Interviewer: The target is a DUF4440 domain-containing protein, with this sequence: MTDAIKKLFEEYEKAFNALEVEKQVALFAEHFISAGPLGSIALGRDEFARMAGKAAQFYRSVGQTSVKILRMDETAISGEYSMVKVRWGATFAKTGNKLIEFDVTYFIQKTGPEPKIIMFIAHQDEERAMKELGLLG

The starting nanobody, numbered sequentially rather than by an antibody scheme, is: EVQLQASGGGLVQAGGSLRLSCAASRSLFGDFVMGWYRQAPGKQRELVASIFGNGRKKYPDSVKGRFAISRDNAENTVYLQMNSLKPEDTAVYYCNTANILGISFWGQGTQVTVSS

Designer: All structures and outcomes here come from computation, not measurement.

Interviewer: If the binder's Gly35 to Val and Leu101 to Trp were introduced, would predicted binding suffer?

Designer: Yes, it would, and no reliable bound structure emerges. Originally, Gly35 grazes the target's Leu38, while Leu101 nestles against its aromatic Tyr12, Phe16 and Phe102. Either larger side chain might crowd the interface.

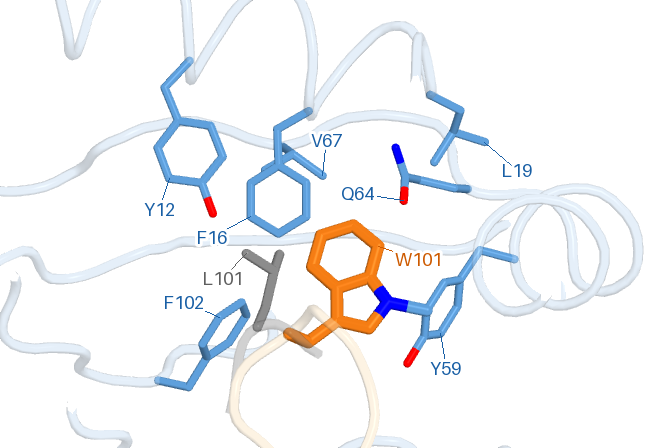
Leu101 to Trp near the target's Tyr12, Phe16 and Phe102, with the old side chain gray, the new one orange and target residues blue. Throughout, dashed lines are the polar contacts of just the one model drawn; only those that persist from model to model count as bonds in the text.

Interviewer: Assume Lys58 to Ser and Asn96 to Val. Is binding predicted to drop?

Designer: No, it's predicted to rise, making this mutant the current lead. Position 58, in CDR2, gives up a hydrogen bond to the target's Ser40 backbone. In CDR3, Val96 meets the target's Leu38 as asparagine did. A nonpolar partner plausibly suits leucine better, though neither substitution is tested alone.

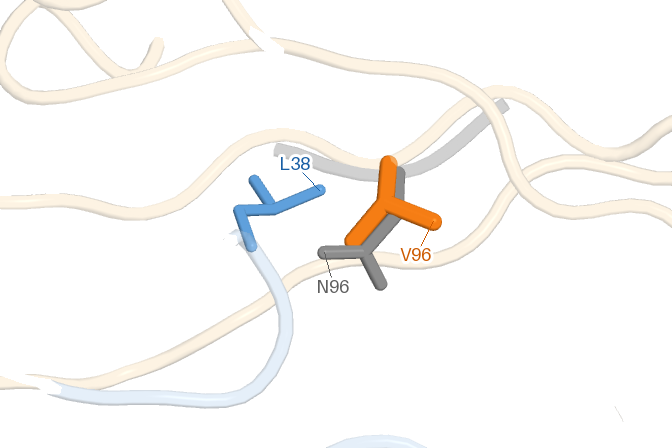
Asn96 to Val beside the target's Leu38.

Interviewer: Does Phe32 to Asn with Leu101 to Met sacrifice binding strength?

Designer: Yes, predicted strength falls. The CDR1 phenylalanine lies against the target's Ser34, Leu43 and Met51, whereas asparagine finds no lasting partner. Met101 keeps the target's Phe16 but trades Phe102 for Tyr12 and Tyr59, and the binder shifts. Either change could be responsible.

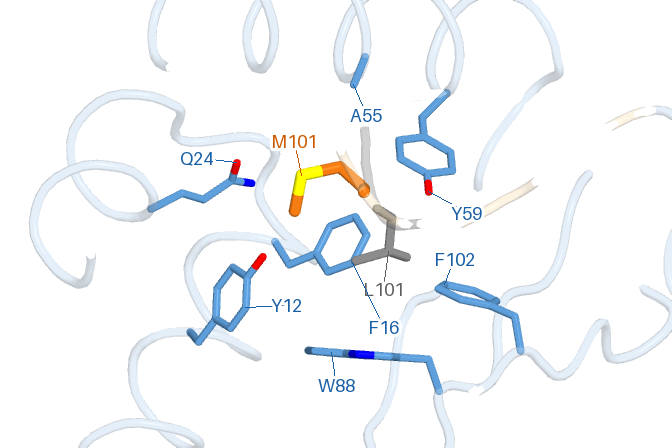
Leu101 to Met among the target's Tyr12, Phe16, Tyr59 and Phe102.

Interviewer: If Ser104 became Lys, would binding suffer?

Designer: Yes, badly, in the prediction. This CDR3 serine only brushes the target's Pro37. Lysine presses against it and forms a salt bridge with the target's Glu126. That looks favorable, so the contacts don't explain the loss.

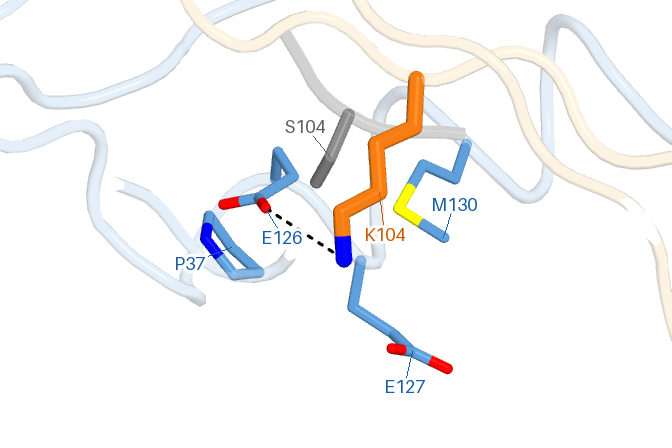
Ser104 to Lys near the target's Pro37 and Glu126.

Interviewer: Assume Phe32 to Val by itself. Is binding predicted to drop?

Designer: Yes, it's predicted to drop. Valine loses the target's Ser34 and Leu43 and hardly reaches Met51. Being hydrophobic seems insufficient here: the patch probably needs the ring's reach, which asparagine also lacks.

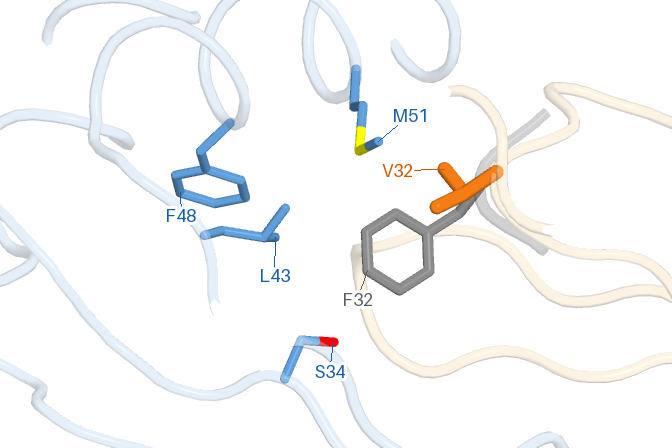
Phe32 to Val facing the target's Ser34, Leu43 and Met51.

Interviewer: Does Leu101 to Lys sacrifice strength?

Designer: Yes, modelled binding weakens. Lysine still touches the target's Phe16 but exchanges Phe102 for Tyr59. A charged tip probably fits this aromatic pocket less well than leucine's compact, greasy branch.

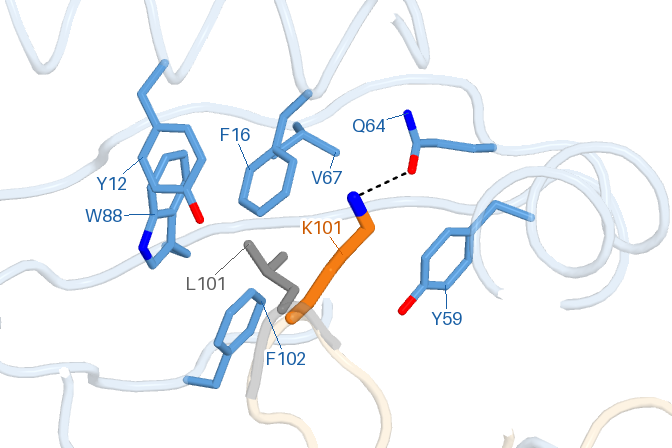
Leu101 to Lys near the target's Phe16, Tyr59 and Phe102.

Interviewer: With Asp31 to Phe and Asn54 to Ser, would binding suffer?

Designer: No, it's expected to hold about steady, so the current lead stays. Asp31 skims the target's Lys54, and phenylalanine makes no persistent contact. In CDR2, Ser54 loses asparagine's hydrogen bond to the target's Glu47, only grazing it and Met51. That bond may contribute little.

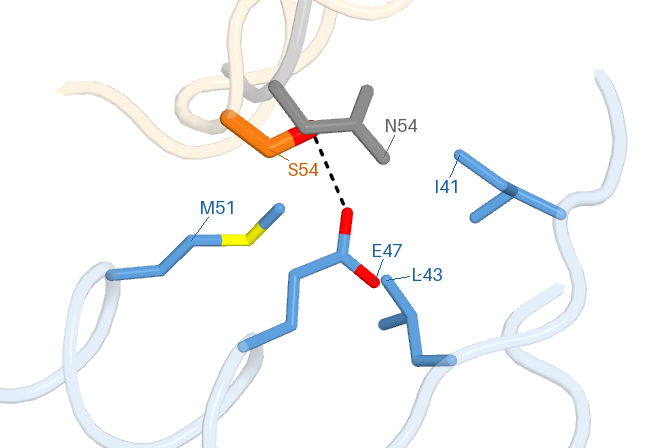
Asn54 to Ser near the target's Glu47 and Met51.

Interviewer: Assume Ile103 to Gly. Is binding predicted to drop?

Designer: No, it's predicted to rise, and this becomes the current lead. Position 103 loses most of its contact with the target's Phe102, and the binder's Asn99 loses a hydrogen bond to Tyr59. However, the binder's Phe32 gains the target's Phe48, and framework residues Tyr94 and Trp106 gain its Leu133. Glycine's small size or flexibility may let CDR3 settle and its surroundings fit closer.

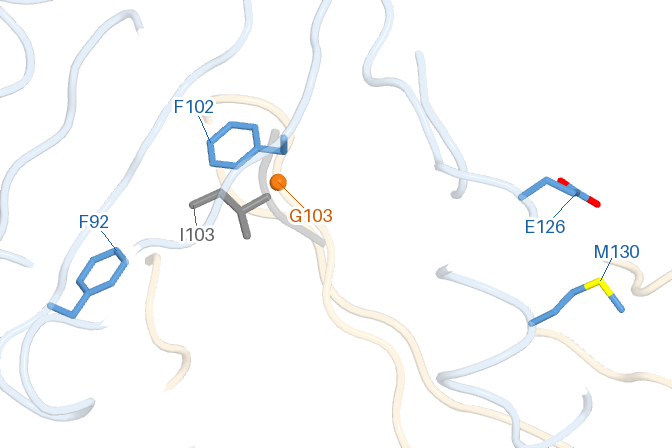
Ile103 to Gly beside the target's Phe102.

Interviewer: Does Gly30 to Leu with Gly102 to Thr sacrifice strength?

Designer: Yes, predicted strength falls sharply, and the binder's placement becomes uncertain. Gly30 has no regular partner, but the binder's Gly102 sits lightly against the target's Phe102, Val104 and Ala122. Threonine may not fit there, or either loop may need glycine's backbone freedom.

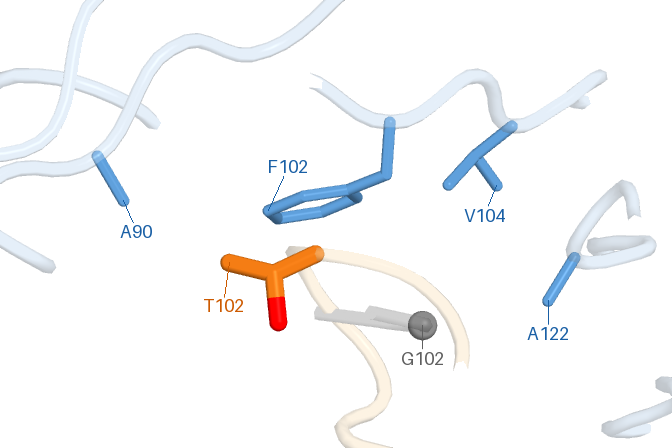
Gly102 to Thr, overlaid on the earlier pose, near the target's Phe102, Val104 and Ala122.

Interviewer: If CDR2 took Ser50 to Ile and Gly53 to His, would binding suffer?

Designer: Yes, heavily, according to the prediction. Ser50 rests on the target's Leu38 and hydrogen-bonds to its backbone. Isoleucine's side chain cannot make that bond and only skims Leu38 and Gly39. His53 bonds to the target's Glu47 and leans on Met51, which glycine merely grazed. But the binder docks differently, so these gains may come at the expense of the original fit.

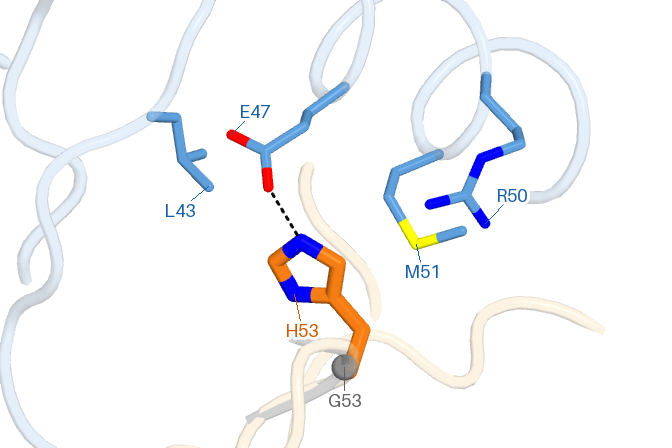
Gly53 to His near the target's Glu47 and Met51, with the old binder overlaid on the new pose.

Interviewer: Assume Leu28 to Phe and Phe52 to Glu. Is binding predicted to drop?

Designer: Yes, steeply, with no dependable bound arrangement. In the current lead, Leu28 touches the target's Phe92, and Phe52 covers its Ser40 and Ile41. Putting a charge against isoleucine is a plausible cause, but the substitutions can't be separated.

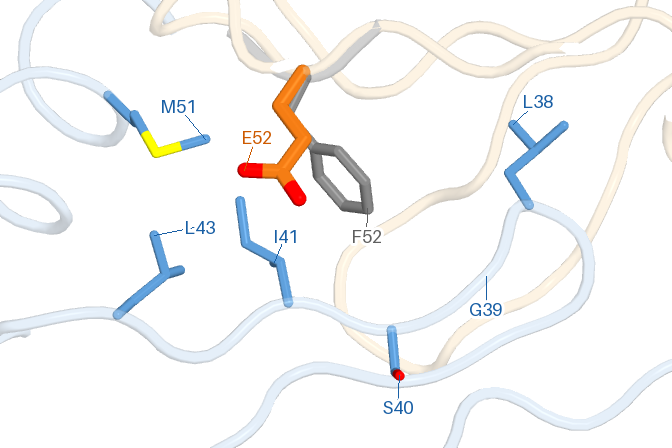
Phe52 to Glu, overlaid on the earlier pose, near the target's Ser40 and Ile41.

Interviewer: Does Val33 to Ala with Ile100 to Leu sacrifice strength?

Designer: No, predicted strength improves, and both carry forward into the current lead. Ala33 retains valine's contact with the target's Leu38. Leu100 keeps the target's Phe48, Met51 and Ala52 while exchanging Phe16 for Ala55. Leucine's shape may suit that helical surface, or alanine may ease crowding.

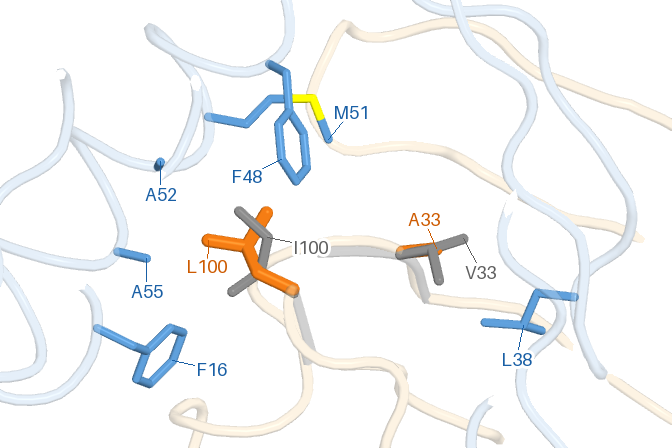
Ile100 to Leu and Val33 to Ala, with the target's Leu38, Phe48, Met51, Ala52 and Ala55.

Interviewer: If Leu28 became Asn, would binding suffer?

Designer: No, modelled binding stays about level, and the current lead is unchanged. This CDR1 leucine no longer has a consistent target contact, and asparagine makes none either, which likely explains the tolerance.

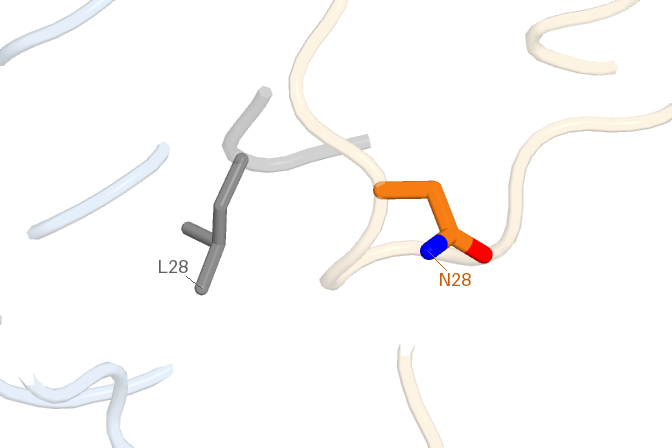
Leu28 to Asn, with the old binder overlaid on the new pose and no target residue close enough to draw.

Interviewer: Assume Gly103 to Pro. Is binding predicted to drop?

Designer: Yes, by a wide margin. Proline makes fuller contact with the target's Phe102, but the binder shifts. Its Phe32 loses the target's Phe48, and its Arg56 loses both a hydrogen bond to the Ala42 backbone and a salt bridge to Glu47. Isoleucine and proline both restrict the backbone more than glycine, so flexibility may matter more here than contact.

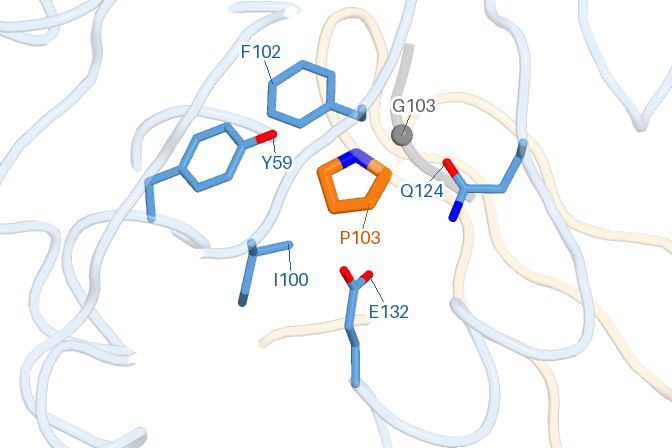
Gly103 to Pro beside the target's Phe102.

Interviewer: Does Asp31 to Glu with Gly35 to Met sacrifice strength?

Designer: Yes, the predicted loss is large, with no trustworthy complex. Asp31 now rests on the target's Ala55 and hydrogen-bonds to its Tyr59, which a longer side chain could disturb. Gly35 lies just beside the target's Leu38. Both mutants that enlarge it lack a reliable structure, suggesting tight space, although each carries another substitution.

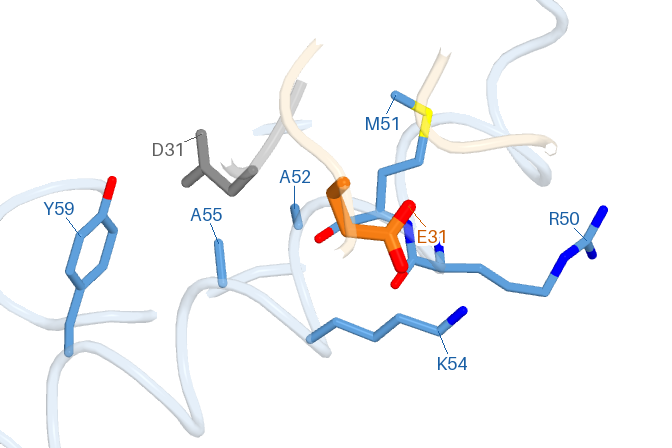
Asp31 to Glu, overlaid on the earlier pose, near the target's Ala55 and Tyr59.

Interviewer: With Phe29 to Tyr and Leu100 to Phe, would binding suffer?

Designer: No, it's predicted to stay roughly the same, so neither is kept. Position 29 has no stable contact either way. Phe100 meets the target's Phe48, Met51, Ala52 and Ala55, just as leucine does, so this surface seems to accept a ring. The binder's Arg56 loses its polar links and Trp106 loses the target's Leu133, without an evident net cost.

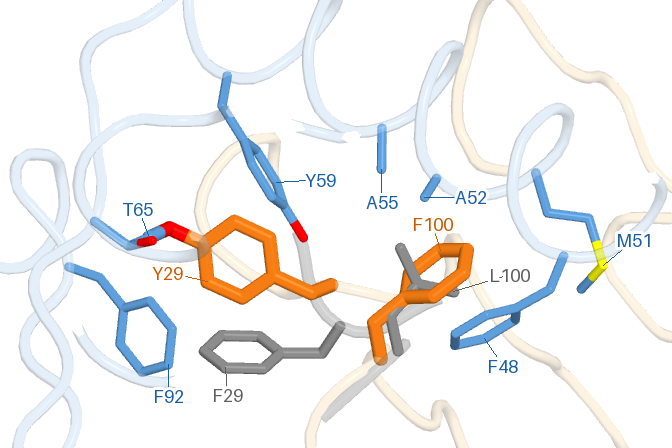
Leu100 to Phe and Phe29 to Tyr, with the target's Phe48, Met51, Ala52 and Ala55.

Interviewer: Assume Ser50 to Gly and Leu101 to Phe. Is binding predicted to drop?

Designer: Yes, severely. Gly50 loses the hydrogen bond to the target's Leu38 backbone. Leu101 sits among the target's Tyr12, Phe16, Val67, Trp88 and Phe102, but phenylalanine keeps only Phe16, meeting Gln24 and Tyr59 instead. The binder's Phe32 also loses the target's Ser34, Leu43 and Phe48. The ring may fit the pocket poorly, though the missing serine could matter as much.

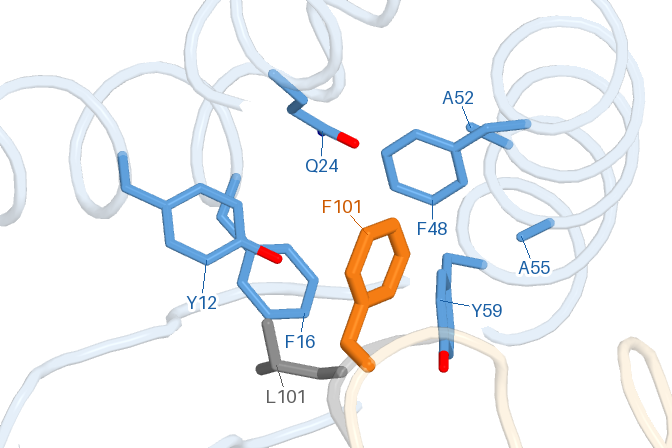
Leu101 to Phe near the target's Phe16, Gln24 and Tyr59.

Interviewer: Which design comes out best overall?

Designer: The one combining Val33 to Ala, Lys58 to Ser, Asn96 to Val, Ile100 to Leu and Ile103 to Gly. It is predicted to bind far better than the start, with a confidently modelled interface.

Its sequence is: EVQLQASGGGLVQAGGSLRLSCAASRSLFGDFAMGWYRQAPGKQRELVASIFGNGRKSYPDSVKGRFAISRDNAENTVYLQMNSLKPEDTAVYYCVTANLLGGSFWGQGTQVTVSS

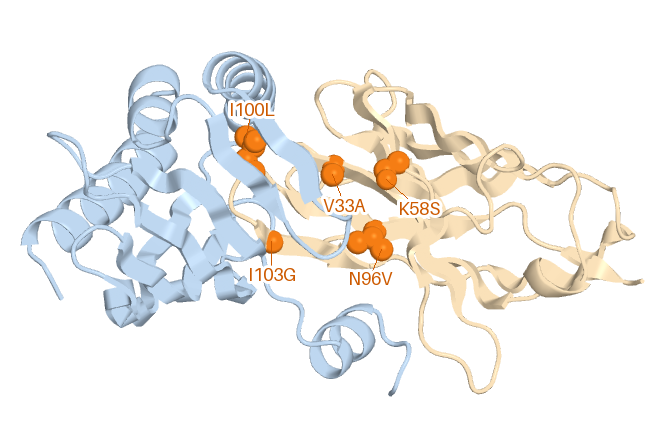
The whole final complex, with the target pale blue, the binder pale orange and side chains that differ from the start as orange spheres.

Interviewer: What does this target want from a binder?

Designer: The predictions favor well-fitted hydrophobic side chains: leucine at binder position 101 in the aromatic pocket, leucine or phenylalanine at 100 against the target's Phe48 to Ala55 helix, and phenylalanine at 32 across its Leu43, Phe48 and Met51.

Around the target's Leu38, the best design uses compact Ala33 and Val96, with Ser50 bonding to the backbone. Its Phe52 covers the target's Ile41, while framework residues Tyr37, Arg45 and Trp106 engage the target's Pro37, Glu126 and Leu133, respectively.

The predictions also favor glycine at binder position 103 and, on weaker evidence from paired substitutions, at 35 and 102. They argue against shrinking Phe32, placing lysine at 101 or 104, and stiffening 103 with proline. An added salt bridge or hydrogen bond is no guarantee of better predicted binding, particularly when the binder's overall fit changes.